Student: The site on this bacterial target, a hexapeptide repeat of succinyl-transferase, mixes greasy side chains with positively charged arginines. How can a binder cover the first while accommodating the second?

The target is: MKPRFVSQKVFMWILHFRHSLLYAYNWYLRSFYGMKLDPSVRISLKARMDKTNPSGLEIGAETMVTFDSIILSHDYATERHAGAYQQMTKIGKRCFIGCGSIIMPGITIGDECIIAAGSVVTKNIPAGSIVAGNPASVIRSGIHTKPYGRLINNPVSTPEPTNSTLPNTALNETLS

The starting minibinder is: GDDDEELERKALYVNEIKKQYENQGTIENPALKAFLDAQQDNDDPKDFLNKLFALFDDEGADAYQAFLDFYLGSI

Modelled complex:
Amino acid sequence: MKPRFVSQKVFMWILHFRHSLLYAYNWYLRSFYGMKLDPSVRISLKARMDKTNPSGLEIGAETMVTFDSIILSHDYATERHAGAYQQMTKIGKRCFIGCGSIIMPGITIGDECIIAAGSVVTKNIPAGSIVAGNPASVIRSGIHTKPYGRLINNPVSTPEPTNSTLPNTALNETLS
Amino acid sequence: GDDDEELERKALYVNEIKKQYENQGTIENPALKAFLDAQQDNDDPKDFLNKLFALFDDEGADAYQAFLDFYLGSI
């Protein structure tokens, strides 16, 4: 029996393999389907990307599309593959597309948006928004995100005058 | 060895582990869950990985299998 049942080399190879697989998947979607993805976009293998009108999907840098989400770019109910009726679905940079969410065809989601899990996005979403629900509505505006839609919070720097937080002037160490 | 490229890869992998845990917050193994909860703010990728490896040494096959199920099963 090997002493530490996990070889550091094998472990790092597993991490590398998984990472490489996601890169290869993005390349595959771009090369074989013509999806307009920035190379940095991370798409779960379990996400359902529209393969009927794949060139109608455009996703900006450092956006994450998580499992069981559905991103559509065609509308069978009106007209298929006919010029302007093939829908262009656009998602900006540094967004997070929560698991199980549905992005309807022809939607534009701005930069730095967070789509809560299970949301059904039926309308365009302004940049810097958090949305939730079915149909999804904006529950918070004016946000900024790190790569892959990680919310940038200025800890306790929000000027909320409630009794639930400390003032912004002296962080936790001086105000208890 | 650990050159700039290797450190950059480690940072990339650690960030991917953290993001996946944020997206999928359920892990059945209590020791692994406690580790991931405690280490979300650890910005040193080498230290994060070394502590994770030590967790596997200390907790054995159950923690390691839980990590593989989490990390590979949600790809």
């Amino acid at each position: 029996m090997k002493p530490r049942f996990v070889s550091q080399k094998v472990f790092m190879w597993i991490l590398h393999f998984r990472h490489s697989l996601l890169y290869a998947y993005n390349w595959y979607l771009r090369s074989f389907y013509g999806m307009k993805l920035d190379p940095s976009v991370r798409i779960s293998l379990k996400a359902r990307m529209d393969k009927t009108n794949p060139s109608g999907l455009e996703i900006g840098a450092e956006t994450m599309v998580t499992f069981d989400s559905i991103i559509l770019s065609h509308d069978y109910a009106t007209e298929r593959h006919a010029g302007a009726y093939q829908q262009m679905t656009k998602i900006g940079k540094r967004c997070f597309i929560g698991c199980g969410s549905i992005i309807m065809p022809g939607i534009t989601i701005g930069d730095e948006c967070i789509i809560a899990a299970g949301s059904v996005v039926t309308k365009n979403i302004p940049a810097g928004s958090i949305v939730a629900g079915n149909p999804a509505s904006v529950i918070r505006s004016g946000i900024h995100t790190k790569p892959y839609g990680r919310l940038i919070n200025n800890p306790v720097s929000t000027p909320e005058p409630t009794n639930s937080t400390l003032p912004n002037t002296a962080l936790n160490e001086t105000l208890s | 060895g650990d050159d700039d490229e290797e450190l950059e890869r480690k940072a990339l992998y650690v960030n991917e582990i953290k993001k996946q845990y944020e997206n999928q917050g359920t892990i059945e193994n209590p020791a692994l869950k406690a580790f991931l909860d405690a280490q979300q703010d650890n910005d040193d990728p080498k230290d994060f990985l070394n502590k994770l490896f030590a967790l596997f040494d200390d907790e054995g096959a159950d923690a390691y299998q839980a990590f593989l199920d989490f990390y590979l099963g949600s790809i």

Tutor: We can compare each mutant with the best design so far, initially the start. All structures and effects on binding here are computed by a model rather than measured.

Student: What do the binder changes E16W, F67Y and Y71L do together?

Tutor: E16 forms salt bridges with target R18 and R42, while F67 and Y71 cover target F11, L15 and R18 between them. The mutant is predicted to bind more weakly. It has no reliable placement, so new contacts are unknown, but losing the acid may contribute.

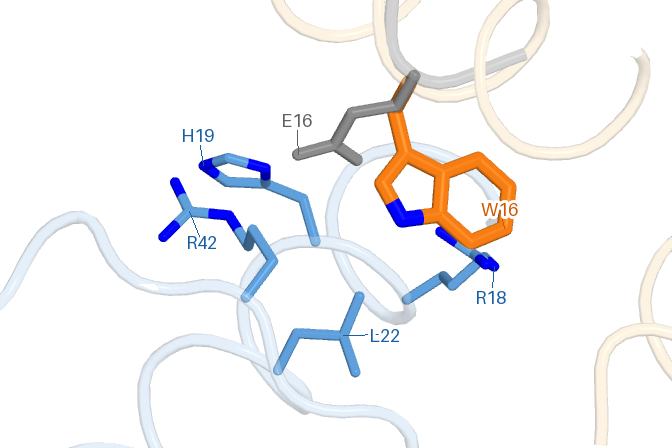
E16W on the starting pose, with the old side chain gray, the new one orange, and target R18, H19, L22 and R42 blue. Only one of the repeated predictions is pictured each time, with dashes for its possible hydrogen bonds; the text goes by what most predictions agree on, which may be fewer bonds.

Student: And F53N with S74E?

Tutor: F53 rests against target R4, V6 and Q8, and S74 grazes target S44 and K46. The pair is expected to hurt. The pose is uncertain, though a small polar asparagine would plausibly leave that patch uncovered.

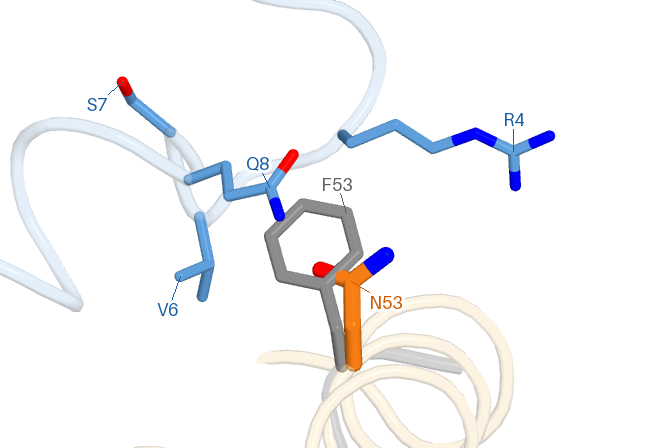
F53N on the starting pose, near target R4, V6, S7 and Q8.

Student: What about F67M alone?

Tutor: Binder F67 lies against target F11 and L15. The change is predicted to weaken binding. No clear pose emerges, but a flexible chain may fill this space less well than a flat ring.

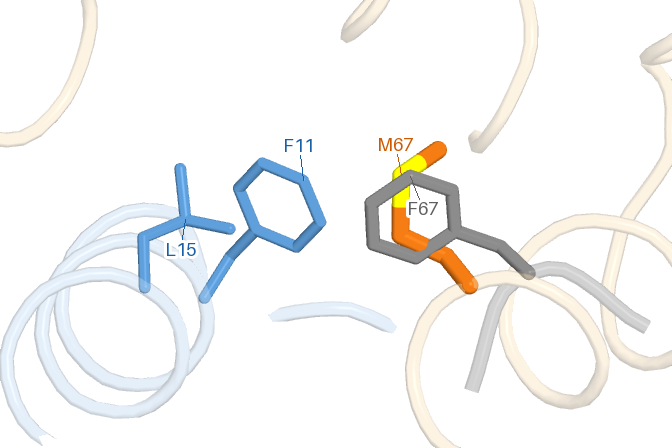
F67M on the starting pose, beside target F11 and L15.

Student: How do Y13E and N23D fare?

Tutor: Y13 spans target M12, L15, H16 and H19, hydrogen bonding to H16, and N23 touches target F96. Together the changes are predicted to be harmful. The geometry is unresolved, but acids probably cover these surfaces poorly, even on a positive target.

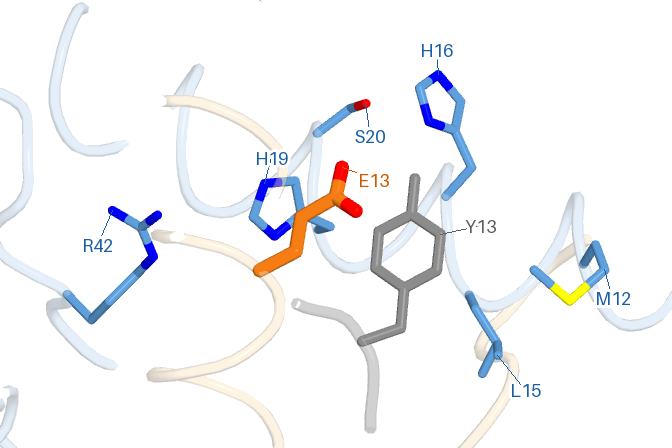
Y13E on the starting pose, with target M12, L15, H16 and H19.

Student: Y64F with F67R?

Tutor: Y64 meets target F5, V6 and F11, and F67 shares that last partner. This is expected to be a weaker binder. Without a dependable pose, I can only suspect the cost of burying arginine's charge.

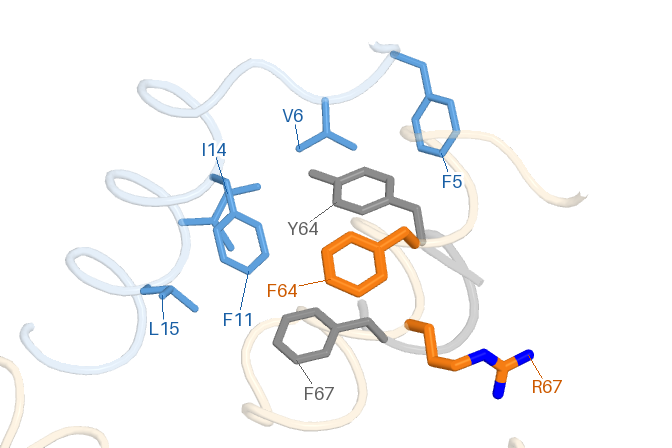
Y64F and F67R on the starting pose, with target F5, V6, F11, I14 and L15.

Student: What does F53Y do by itself?

Tutor: It adds a hydroxyl to the ring facing target R4, V6 and Q8, and is predicted to weaken binding. The new contacts are uncertain. The hydroxyl may crowd the site, or shed water without finding a partner.

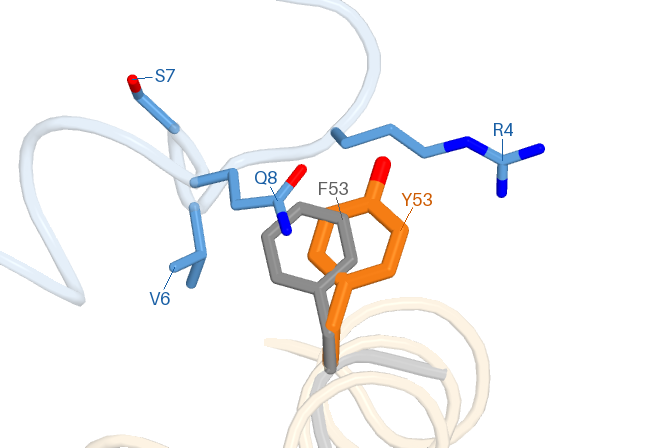
F53Y on the starting pose, near target R4, V6, S7 and Q8.

Student: And L12H with E16K?

Tutor: L12 touches target H19, and E16 hydrogen bonds to it besides pairing with the arginines. The mutant is predicted to bind more weakly, with no settled pose. Repulsion between lysine and target R18 and R42 is a likely contributor.

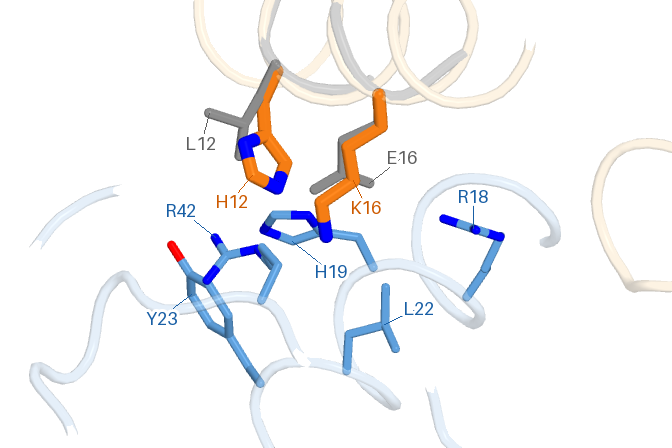
E16K and L12H on the starting pose, with target R18, H19 and R42.

Student: E22D with F67Y?

Tutor: E22 forms a salt bridge with target R150, and F67 covers target F11 and L15. These changes are expected to hurt. Placement is unclear, and either the acid's shorter reach or a buried hydroxyl could be responsible.

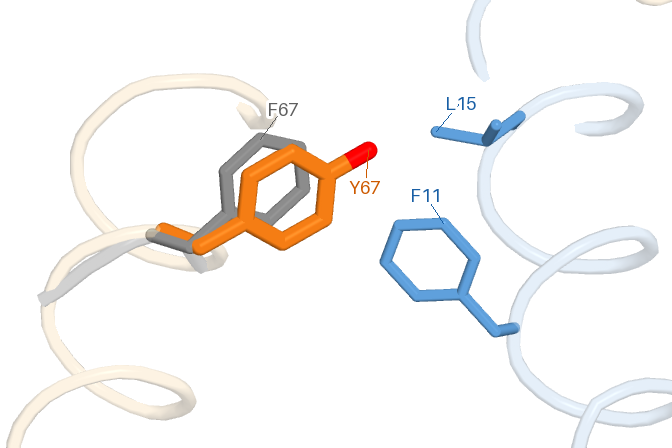
F67Y on the starting pose, beside target F11 and L15.

Student: What happens with L72P?

Tutor: L72, in the binder's fourth helix, leans on target I14 and R18. Proline is predicted to be harmful. There is no trustworthy pose, but proline lacks a backbone amide hydrogen and probably distorts the helix.

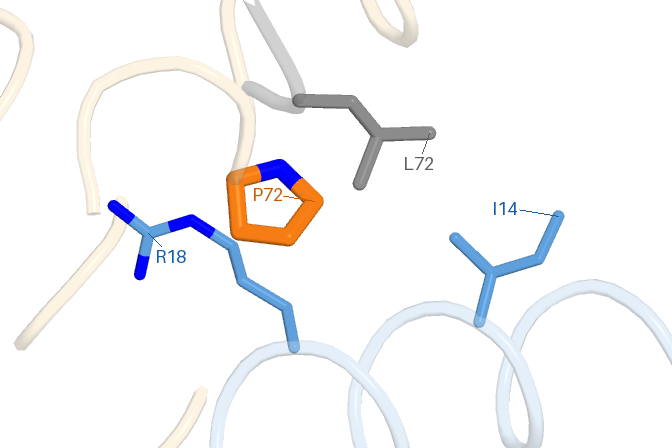
L72P on the starting pose, beside target I14 and R18.

Student: How about E16D, L52V and F53H?

Tutor: E16 reaches the two arginines, L52 touches target F11, and F53 covers the patch around target V6. The trio is predicted to weaken binding. Smaller side chains may fall short of their partners, though the complex is too uncertain to tell.

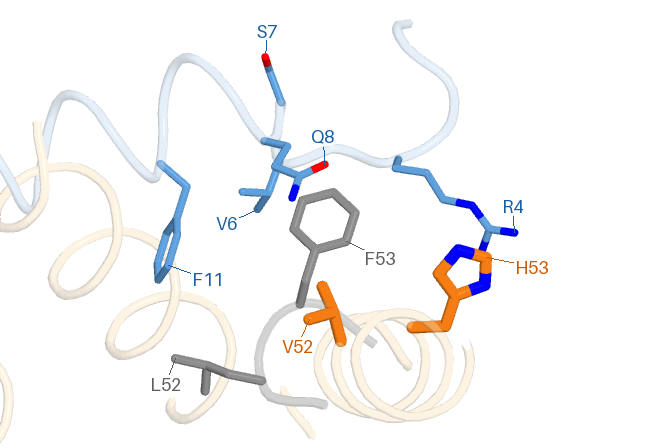
F53H and L52V on the starting pose, with target R4, V6, Q8 and F11.

Student: And F53Y, A61L and I75Y?

Tutor: F53 sits on that same patch, A61 brushes target F5, and I75 nestles among target R18, L21, L22 and L45. The mutant is expected to be a weaker binder and has no firm placement. F53Y could account for that, so we learn little about the others.

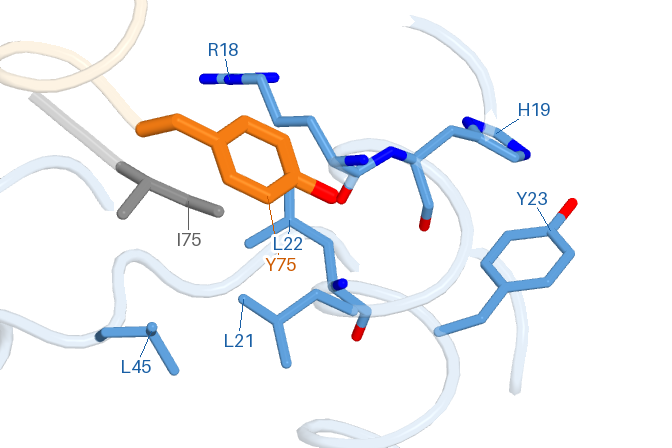
I75Y on the starting pose, among target R18, L21, L22 and L45.

Student: K10Y with I75Q?

Tutor: K10 touches target M12, and I75 meets the target's leucine cluster. The pair is expected to hurt. Its contacts are unresolved, but polar glutamine seems a poor match for leucines.

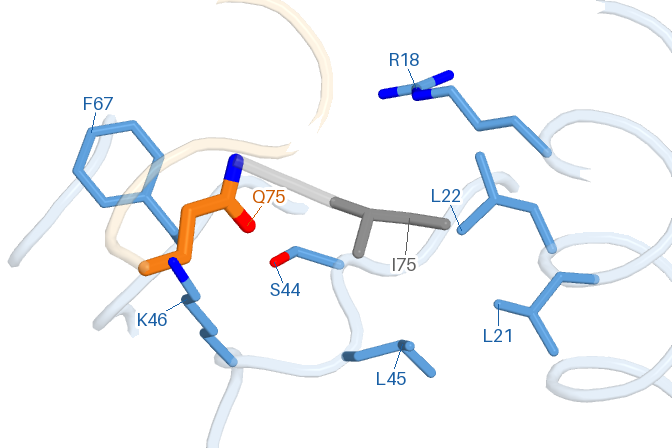
I75Q on the starting pose, among target R18, L21, L22 and L45.

Student: What of E16G, F53S and Y64R?

Tutor: E16 pairs with target R18 and R42, and both rings contact the target loop around V6. The mutant is predicted to bind more weakly. With no credible pose, lost salt bridges and lost nonpolar cover are both plausible causes.

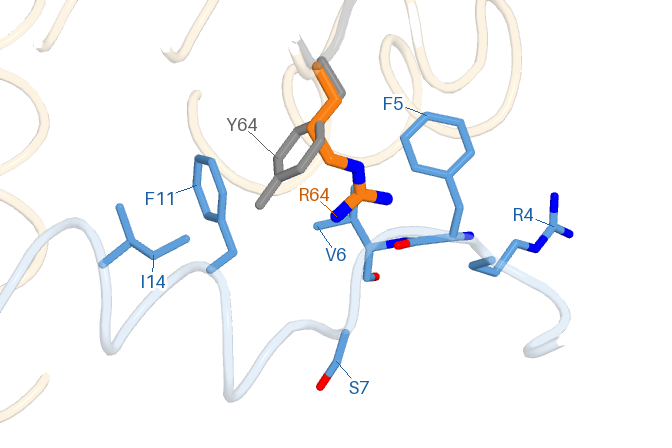
Y64R on the starting pose, near target R4, F5, V6 and F11.

Student: And I17M with I75L?

Tutor: I17 only skims target L15, while I75 occupies the leucine cluster. This mutant is predicted to bind more tightly and replaces the start as the best design so far. M17 now presses against target L15. L75 still meets target R18, L21 and L22, and its backbone hydrogen bonds to target S44 and L45. Binder E16 gains target M64 and binder K18 gains target R150, while binder L12 and Y64 lose target H19 and F11, respectively. Removing isoleucine's branch near the backbone may ease the fit at either position.

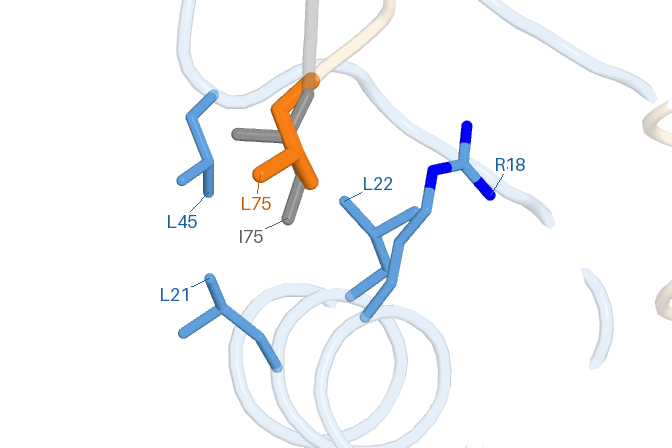
I75L among target R18, L21, L22 and L45.

Student: From there, what do R9P, E16R and L68V do?

Tutor: R9 hardly reaches target H16, E16 holds its salt bridges and touches target M64, and L68 meets target I14. The combination is predicted to weaken binding greatly. No reliable pose results, but a proline within the first helix and an arginine facing arginines could both be costly.

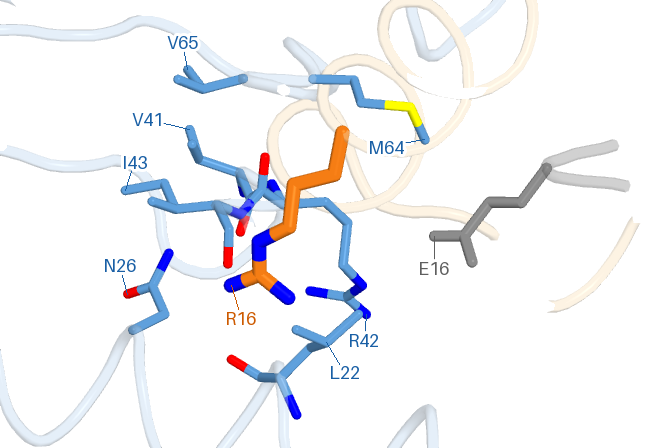
E16R on the earlier design's pose, near target L22, R42 and M64.

Student: And K19A, Q20L and A54D?

Tutor: K19 contacts target F96, G149 and R150, Q20 grazes target R18, and A54 has no steady partner. The mutant is expected to be a much stronger binder, so all three changes are kept. A19 fits against target Y148 and R150, L20 meets target M64, and D54 forms a salt bridge with target R4. Binder N23 takes over K19's hydrogen bond to the target G149 backbone, and binder Q24 reaches target T66 and F96. Better charge matching and added nonpolar contact probably contribute, though no change is isolated.

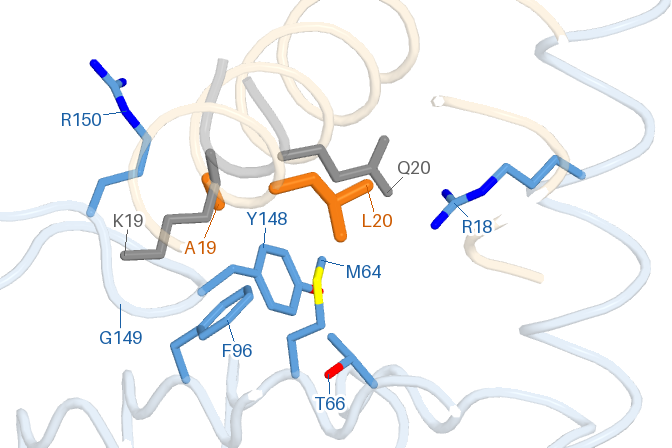
K19A and Q20L, with target R18, M64, F96, Y148 and R150.

Student: What does F53L do on that background?

Tutor: Here F53 touches target R4, V6, S7, Q8 and F11. The change is predicted to strengthen binding and is kept. L53 retains target R4, Q8 and F11, while binder F56 gains target F5 and V6, and binder Y13 gains target M12. Leucine may give its neighbours room while staying fully nonpolar, unlike asparagine, tyrosine, histidine or serine, although those appear on a different background.

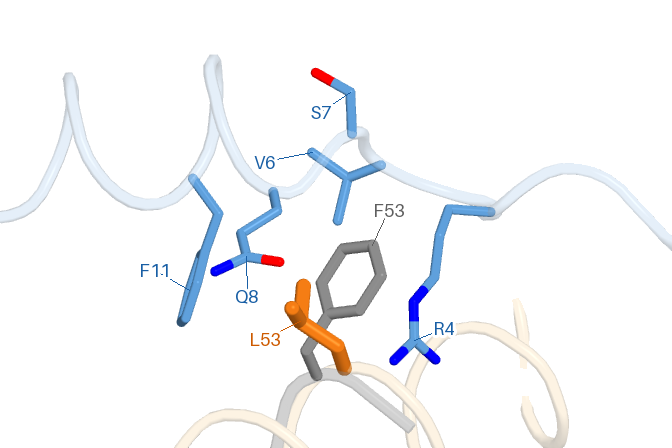
F53L beside target R4, V6, S7, Q8 and F11.

Student: Which design is best overall?

Tutor: The one carrying I17M, K19A, Q20L, F53L, A54D and I75L. Its interface is confidently modelled, and it is predicted to bind far more tightly than the start.

Its sequence is: GDDDEELERKALYVNEMKALYENQGTIENPALKAFLDAQQDNDDPKDFLNKLLDLFDDEGADAYQAFLDFYLGSL

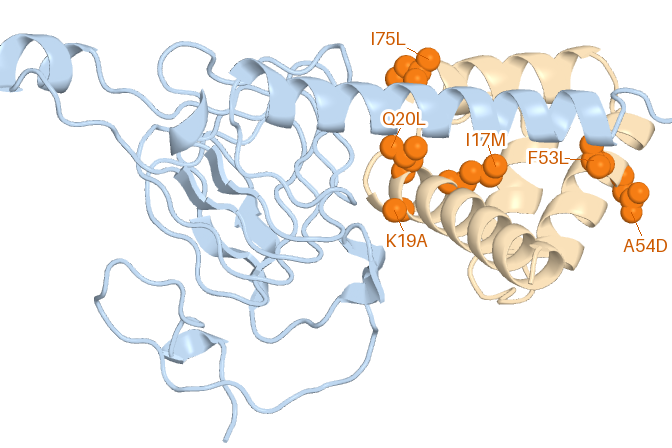
The final complex, with the target pale blue, the binder pale orange, and side chains that differ from the start as orange spheres.

Student: So what does this target want from a binder?

Tutor: The predictions favor broad cover of the target helix from F11 to L22, supplied by binder Y13, F67 and Y71 with M17, L49, L52, L68, L72 and L75. Binder L53, F56 and Y64 cover the target's N-terminal loop, while small A19 and nonpolar L20 sit by target Y148 and M64. Binder acids answer the target's arginines: E16 for R18 and R42, E22 for R150, and D54 and D57 for R4.

Single changes argue against tyrosine at binder position 53, methionine at 67 and proline at 72. Combined changes suggest, less firmly, keeping glutamate at 16 and avoiding charged or strongly polar side chains at 13, 53, 64, 67 and 75.